Student: Which surface of the target, a bacterial acylphosphatase, does this antibody Fv cover? These are the sequences.

Target: MPTVHYIIAGTVQGVGFRRFVMLNAQRLGLRGFVANLEDGTVECVAQGDMDTISELEMLLRQGPHHSDVTSITCTDVDNSRTYTQFRII

Starting design: VH: QVQLLESGAELARPGASVKLSCKASGYDFGLYFMQWVRQRPGQGLEWIGAILPEFDLIRYSQKFKGKATLTADTSSSTASMQLSSLASEDSAVYYCARIEFYKDYWGQGTSVTVSS VL: DIQMTQSPSSLSASLGGKVTITCKANQDIGKYLAWYQHKPGKGPRLLIYYSSRLASGISSRFSGSGSGRDYSFSISNLEPEDAATYYCLQLYSPVNTFGGGTKLEIK

Structure prediction before any mutation:
């Protein structure tokens, strides 16, 4: 199952970004997680259909009100783990 | 089944305002962007703006800032666009659409005619 | 707003032929580009998304390619019903932008 790892930089913590990601990923039927990292970035792992992952990536660039995404780094993951839901961690 | 039903044709005087509506059914209205697009006679498609109701997230093309105002009422699953200070160049067919990355749904279009 | 320059603005082609239409963005749009068909009296119809992926139910006579700023769309084995106006749409920015359109006539 395709899995992509994202690091999102910018004004992305404290602005509702993780909730925005979780709700959109869940409606898209994606699995994985979103988390704040100590360096001020947001980490997102999305697992599912590649068309749906690509739609989530488009949404990551938009972000919620008051966010400002300055960069997104993505990496395809050779992932043996299967996620059963999408969570904030 | 996703359906977008737009309000009826509008006839307006220059300088007036109109409010167009788009009633959605068959999906969770608040979680998807609703876009507005117009086509003037003999012209191409113009993207106006979009709203994501759950997040009150609203985007406008630069051309339509001050012209269009997007709102949504999640209790009635209705998106609305108010067009202000109407001029003859605002005569067009206006579409609401749910444009997703790999699929989309379009309303039937609403004709707006501004006559002097 | 991102500018999309679509060309040609019109073209005429024969049944069974092939046409190619291009769109150029004024910045990298990461393949977030769709192609639409629009006929009078009907709503726009999605043909291609993500630069090259065929939308559900669309004939493989339609194809797309490109990355970065430069994108192409082609129709092969032209049929009479392909007479329409075609548009690209960038979805990279939260503010989307259509290209100016290409009117295709079948002679």
């Amino acid at each position: 199952m395709p899995t992509v790892h994202y690091i999102i930089a910018g004004t992305v913590q404290g602005v509702g970004f993780r909730r925005f990601v979780m709700l959109n990923a869940q409606r898209l039927g994606l699995r994985g997680f979103v988390a704040n990292l100590e360096d001020g970035t947001v980490e997102c792992v999305a697992q599912g259909d590649m068309d749906t992952i690509s739609e989530l990536e488009m949404l990551l660039r938009q972000g919620p009100h008051h966010s400002d995404v300055t960069s997104i780094t993505c990496t395809d993951v050779d992932n043996s783990r299967t996620y059963t839901q999408f969570r904030i961690i | 089944q996703v359906q977008l039903l737009e309000s009826g044709a509008e006839l307006a005087r220059p300088g007036a305002s109109v409010k167009l509506s788009c009633k959605a059914s068959g999906y969770d209205f608040g979680l998807y962007f609703m876009q507005w697009v117009r086509q003037r006679p003999g012209q191409g498609l113009e993207w106006i703006g979009a709203i994501l109701p759950e997040f009150d997230l609203i985007r406008y093309s630069q051309k339509f800032k001050g012209k269009a105002t997007l709102t949504a009422d999640t209790s009635s699953s209705t998106a609305s666009m108010q067009l202000s200070s109407l001029a003859s160049e605002d005569s067009a067919v206006y579409y609401c659409a749910r444009i997703e990355f790999y699929k989309d749904y379009w309303g039937q279009g609403t004709s707006v005619t501004v006559s002097s | 707003d991102i500018q999309m320059t679509q060309s040609p603005s019109s073209l005429s082609a024969s049944l069974g032929g092939k046409v190619t239409i291009t769109c150029k963005a004024n910045q990298d749009i990461g393949k977030y580009l769709a192609w639409y068909q629009h006929k009078p009296g009907k709503g726009p119809r999605l043909l291609i998304y993500y630069s090259s992926r065929l939308a559900s139910g669309i004939s493989s006579r339609f194809s797309g390619s490109g990355s970065g700023r430069d994108y192409s769309f082609s129709i092969s084995n032209l049929e009479p019903e392909d007479a329409a106006t075609y548009y690209c749409l960038q979805l990279y920015s939260p503010v989307n932008t259509f290209g100016g359109g290409t009117k295709l006539e079948i002679k």

Tutor: It lies across two helices and an adjoining loop. One helix presents Phe20, Leu23 and Arg27; the other runs from Asp51 past Met58 to Gln62. Numbering is sequential along each chain, and antibody residues carry the label heavy or light, while unlabelled ones are the target's. All structures and binding effects here are computed, not measured.

Student: The first round is heavy F33Y, in CDR-H1. What happens?

Tutor: It is predicted to weaken binding. Heavy Phe33 rests against Leu59 and Gln62, whereas tyrosine only grazes Gln62, although heavy Leu57 picks up His65. The added hydroxyl may fit poorly beside a hydrophobic leucine. The starting design remains the running best.

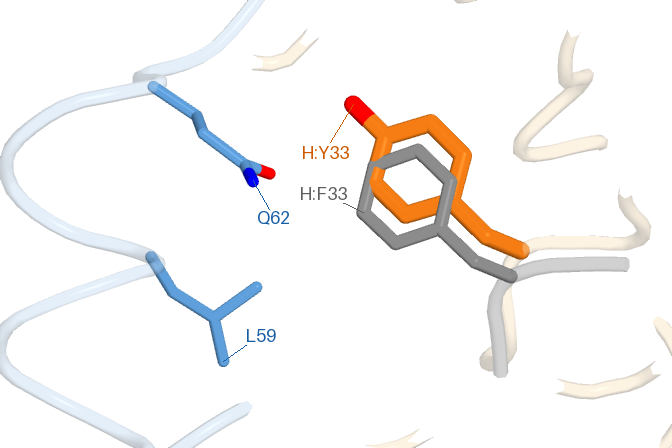
Heavy F33Y beside Leu59 and Gln62, with the old side chain gray, the new one orange and target residues blue. These views use one predicted model apiece and draw its polar contacts as dashes; the text follows the consensus of the predictions, so the two can differ.

Student: What about light N96W, in CDR-L3?

Tutor: Predicted affinity is much higher, and this becomes the running best. Light Asn96 has no lasting target contact, and tryptophan just brushes Met58 and Gln62. However, heavy Arg59 and the backbone of light Pro94 both gain hydrogen bonds to Gln62, so the large ring may help by bracing its neighbours.

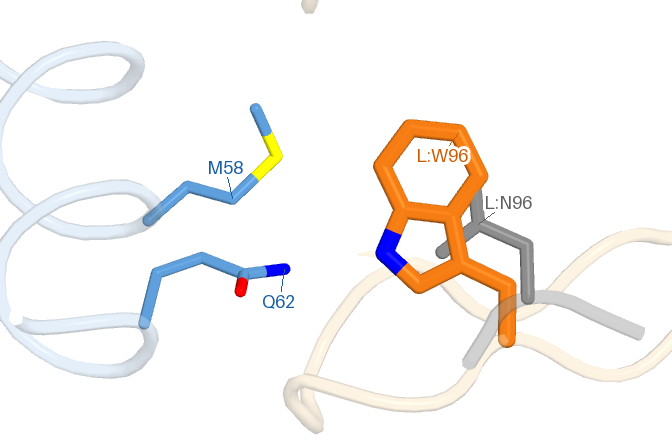
Light N96W with the target's Met58 and Gln62.

Student: Keeping that tryptophan, how does heavy L31I + L57I fare?

Tutor: It is a poorer predicted binder and is dropped. In CDR-H1, heavy Ile31 keeps the backbone hydrogen bond to Arg27 and adds packing there. In CDR-H2, heavy Ile57 settles against Phe20 and Pro64, which leucine only skims. But heavy Arg59 loses its bond to Gln62, perhaps outweighing those gains. Neither replacement can be blamed individually.

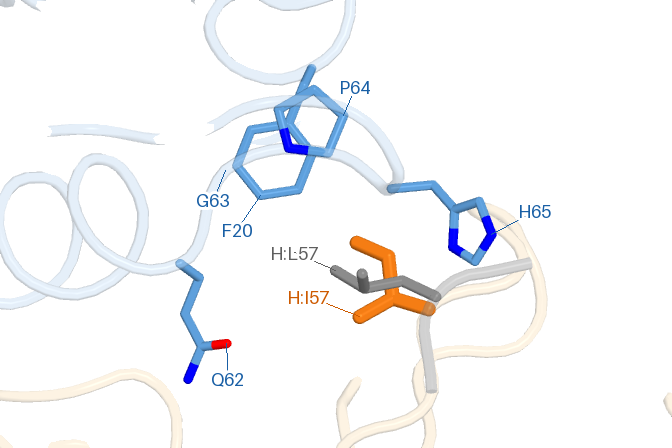
Heavy L57I near Phe20 and the target stretch from Gln62 to His65.

Student: And heavy F33Y, now with light Trp96 present?

Tutor: By the model, it is far less likely to bind than the running best. This time tyrosine keeps the packing on Leu59 and Gln62 and hydrogen-bonds to Gln62. Despite extra packing elsewhere, the bonds from heavy Arg59 and light Pro94 to that glutamine disappear. The hydroxyl may disturb a better arrangement, and phenylalanine stays.

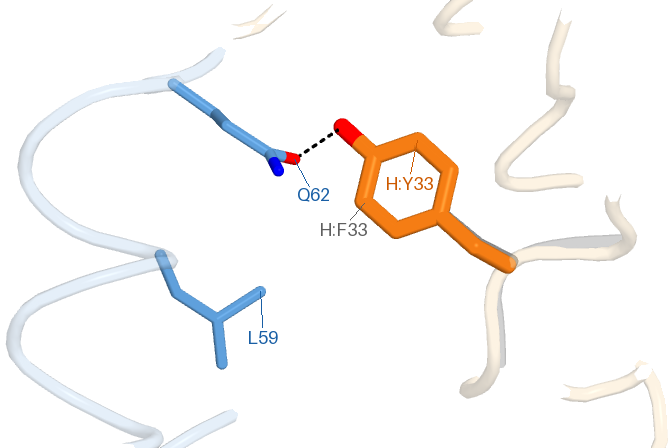
Heavy F33Y with the target's Leu59 and Gln62.

Student: What does light Y92E do in CDR-L3?

Tutor: It is predicted to weaken binding sharply. Light Tyr92 lies against Arg61. Glutamate could in principle pair with that arginine, but the variant has no reliable modelled placement, so its contacts are unknown. Possibly Arg61 is better served by a broad ring than by an opposite charge.

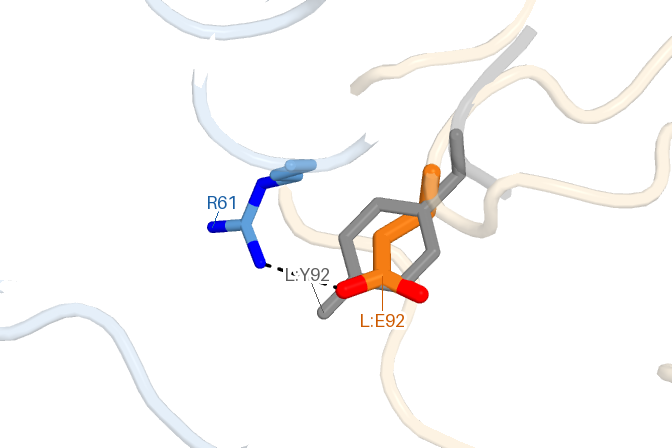
Light Y92E beside the target's Arg61.

Student: How about light Y49Q, in the framework?

Tutor: Predicted affinity is far lower. Light Tyr49 both packs against Asp51 and hydrogen-bonds to it. Glutamine can donate a hydrogen bond too, but is flexible and lacks the ring, which may matter. The complex is too uncertain to say more.

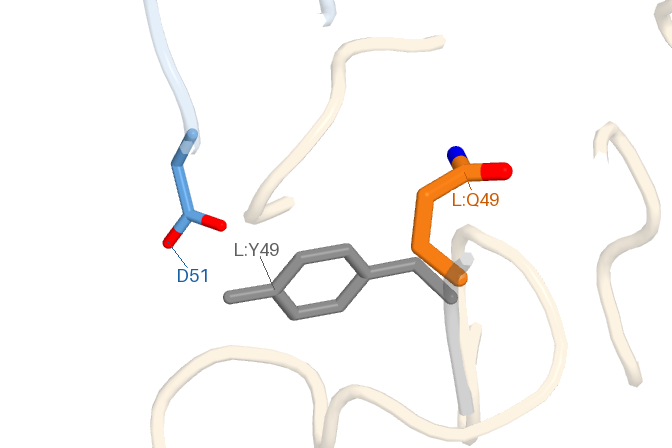
Light Y49Q near Asp51, with the variant laid onto the earlier design's pose.

Student: What comes of heavy F55Y, in CDR-H2?

Tutor: That gives a poorer predicted binder. Heavy Phe55 covers Phe20 and Leu23, while tyrosine holds only Phe20. Neighbouring heavy Glu54 also loses its salt bridge to Arg19, though light Trp96 gains packing on Met58. This hydrophobic patch seems to prefer a ring without a polar tip.

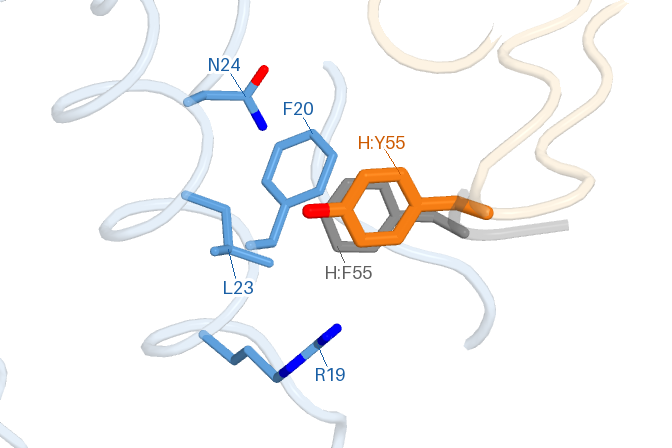
Heavy F55Y among the target's Arg19, Phe20, Leu23 and Asn24.

Student: And light Y32L + R53K, in CDR-L1 and CDR-L2?

Tutor: The pair is less likely to bind, by the model. Light Tyr32 hydrogen-bonds to the Ser54 backbone and packs against Glu57 and Met58; leucine cannot make that bond and contacts Arg61 instead. Light Arg53 forms a salt bridge with Asp51, whereas lysine hardly reaches Asp51 or Met50. Heavy-chain contacts with Arg19 and Glu55 also go. Either replacement could be responsible, and neither is kept.

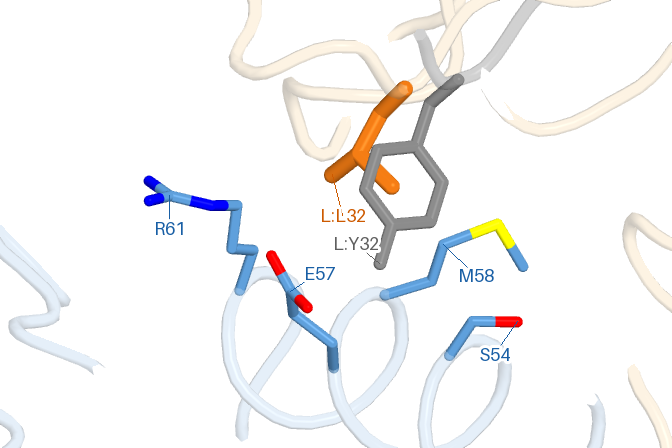
Light Y32L with the target's Ser54, Glu57, Met58 and Arg61.

Student: What if the replacement is light Y49T?

Tutor: It is a much poorer predicted binder, with no dependable structure. Threonine has a hydroxyl but is probably too short to reproduce tyrosine's bond and packing with Asp51. Together with the glutamine result, this suggests that polarity alone is not enough here.

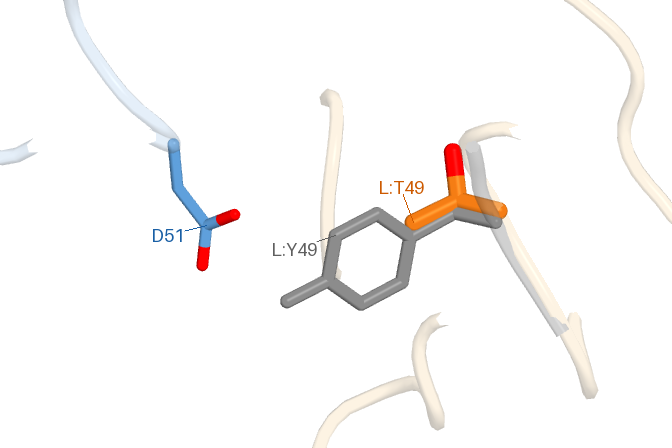
Light Y49T near Asp51, with the variant overlaid on the earlier design's pose.

Student: How does heavy Y32F, in CDR-H1, compare?

Tutor: Predicted affinity is lower, so tyrosine stays. Both rings lie against Arg27, and the contacts do not explain the difference.

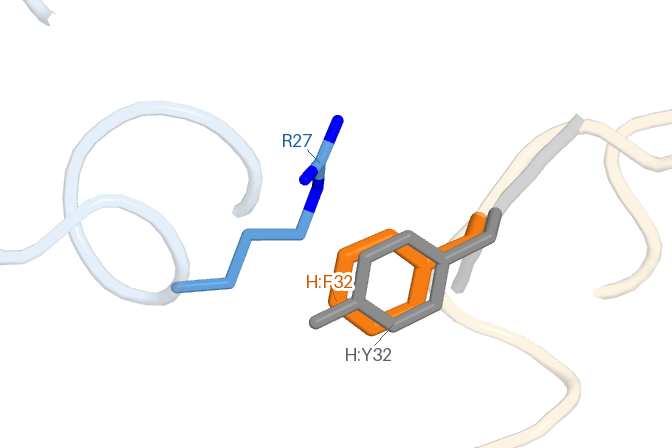
Heavy Y32F beside the target's Arg27.

Student: What happens with heavy E54F + E100S, in CDR-H2 and CDR-H3?

Tutor: Together they are predicted to weaken binding greatly. In the running best, heavy Glu54 pairs with Arg19, and heavy Glu100 with Arg27, though it sits near the like-charged Glu55. Both salt bridges go and the antibody shifts. Heavy Phe54 meets Arg27, heavy Ser100 scarcely contacts Asp51, Ser54 and Met58, and CDR-H1 trades Arg27 for Leu28 and Glu55. The acids may help position the antibody, but their roles are not separated.

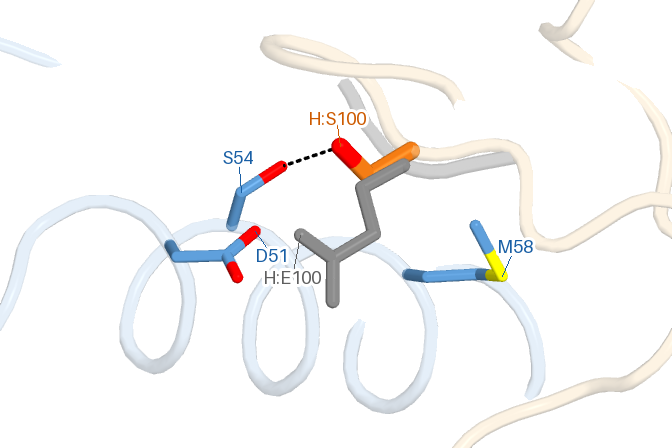
Heavy E100S near Asp51, Ser54 and Met58, with the old binder laid onto the new pose.

Student: And heavy F55L + light Y49D?

Tutor: The model makes this far less likely to bind and cannot place it with confidence. Leucine offers Phe20 and Leu23 less surface than phenylalanine, and aspartate would bring a negative charge toward Asp51. Both are plausible costs, though their shares are unknown.

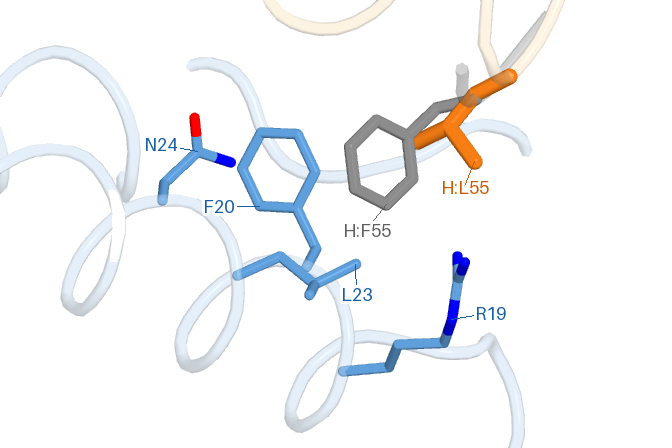
Heavy F55L near Arg19, Phe20, Leu23 and Asn24, with the variant laid onto the earlier design's pose.

Student: What about heavy E100G + F101L, both in CDR-H3?

Tutor: Predicted affinity is much lower, and no trustworthy complex emerges. Glycine removes the side chain that pairs with Arg27 and may loosen the loop. Leucine replaces a ring lying over Ser54, Glu55 and Met58. This round cannot tell their effects apart.

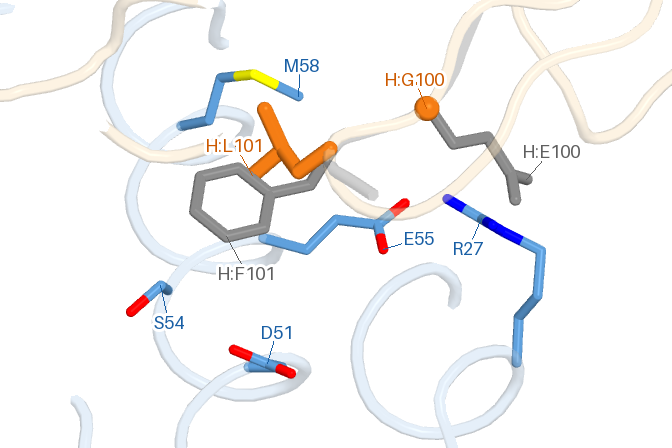
Heavy E100G + F101L near Arg27, Asp51, Ser54, Glu55 and Met58, with the variant overlaid on the earlier design's pose.

Student: How does heavy L31I + F101L turn out?

Tutor: It is predicted to strengthen binding and becomes the running best. Heavy Ile31 again adds packing to its backbone bond with Arg27. Heavy Leu101 keeps phenylalanine's contacts with Ser54, Glu55 and Met58 and gains a backbone hydrogen bond to Glu55, while heavy Tyr102 now reaches Thr52. The smaller side chain may let the loop settle closer. Neither replacement earns sole credit, but both have appeared in poorer pairs, which suggests their partners or combinations caused those losses.

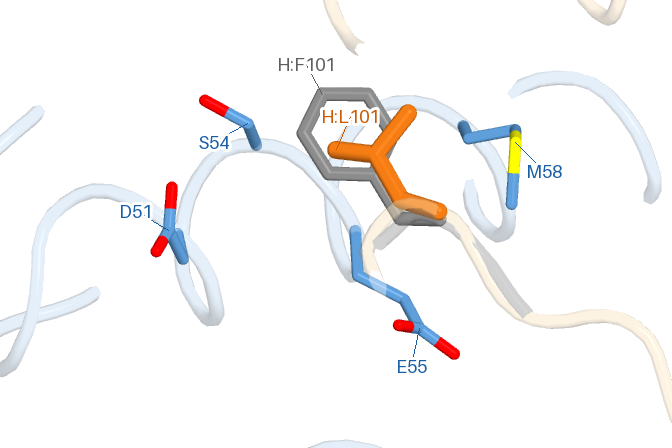
Heavy F101L with the target's Asp51, Ser54, Glu55 and Met58.

Student: From there, what does light L91F + P94H do in CDR-L3?

Tutor: It yields a far poorer predicted binder. Light Leu91 packs against Met58, but phenylalanine only brushes Arg61. Light His94 still contacts Gln62, bonding to its backbone, whereas proline bonds through its own. The antibody shifts, and CDR-H1 loses Arg27 despite gaining contacts elsewhere. Extra bulk or the loss of proline's rigidity may be responsible; the pair is dropped.

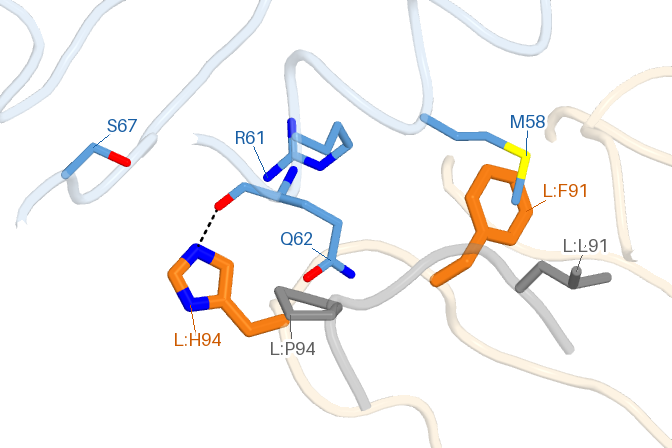
Light L91F + P94H with the target's Met58, Arg61, Gln62 and Ser67.

Student: And heavy Y102N + light R53K?

Tutor: This is more likely to bind, by the model, and becomes the running best. In CDR-H3, heavy Tyr102 packs against Asp51, Thr52 and Glu55, while asparagine only grazes Asp51. Light Lys53 keeps the Asp51 salt bridge but loses arginine's hydrogen bond to Ser54. Meanwhile heavy Leu101 gains Asp51 and heavy Leu57 gains Phe20. Removing the ring may let other residues seat better, though the contacts only partly explain the gain and neither replacement is isolated.

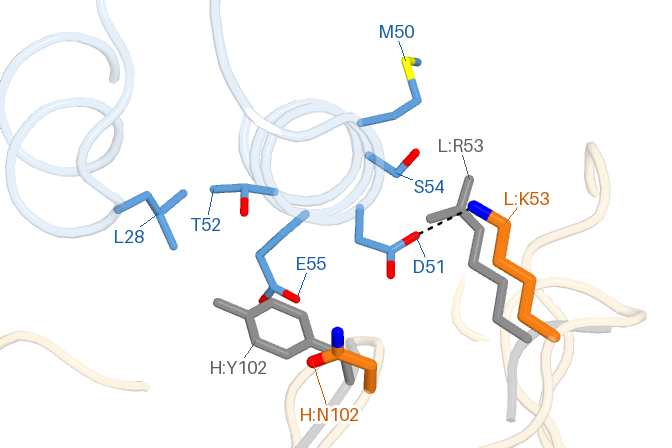
Heavy Y102N + light R53K near Leu28, Met50, Asp51, Thr52, Ser54 and Glu55.

Student: Which design is best overall?

Tutor: That one, carrying heavy L31I + F101L + Y102N and light R53K + N96W. It is a far better predicted binder than the start, with a confidently modelled interface.

Final design: VH: QVQLLESGAELARPGASVKLSCKASGYDFGIYFMQWVRQRPGQGLEWIGAILPEFDLIRYSQKFKGKATLTADTSSSTASMQLSSLASEDSAVYYCARIELNKDYWGQGTSVTVSS VL: DIQMTQSPSSLSASLGGKVTITCKANQDIGKYLAWYQHKPGKGPRLLIYYSSKLASGISSRFSGSGSGRDYSFSISNLEPEDAATYYCLQLYSPVWTFGGGTKLEIK

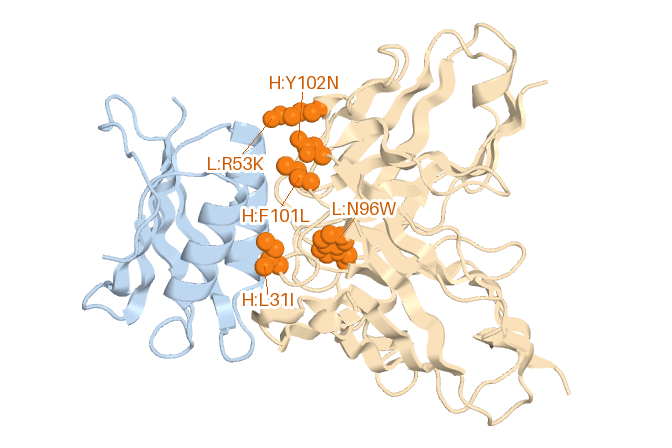
The final complex, with the target pale blue, the binder pale orange and side chains that differ from the start as orange spheres.

Student: So what does this target want from a binder?

Tutor: The predictions favor hydrophobic cover around Met58, from light Leu91, light Trp96 and heavy Leu101, with light Tyr32 adding hydrogen bonds alongside. They favor phenylalanine at heavy 33 for Leu59 and at heavy 55 for Phe20 and Leu23. Gln62 suits hydrogen bonds from heavy Arg59 and the light Pro94 backbone. Asp51 suits tyrosine at light 49 and a positive charge at light 53. Arg61 favors light Tyr92, and Arg27 suits heavy Tyr32 beside a branched hydrophobic residue at heavy 31.

They disfavor adding hydroxyls to those phenylalanines or replacing the tyrosines at heavy 32, light 49 and light 92. Less certainly, since these replacements come in pairs, avoid removing heavy Glu100 or light Tyr32, or enlarging light 91 and 94 together.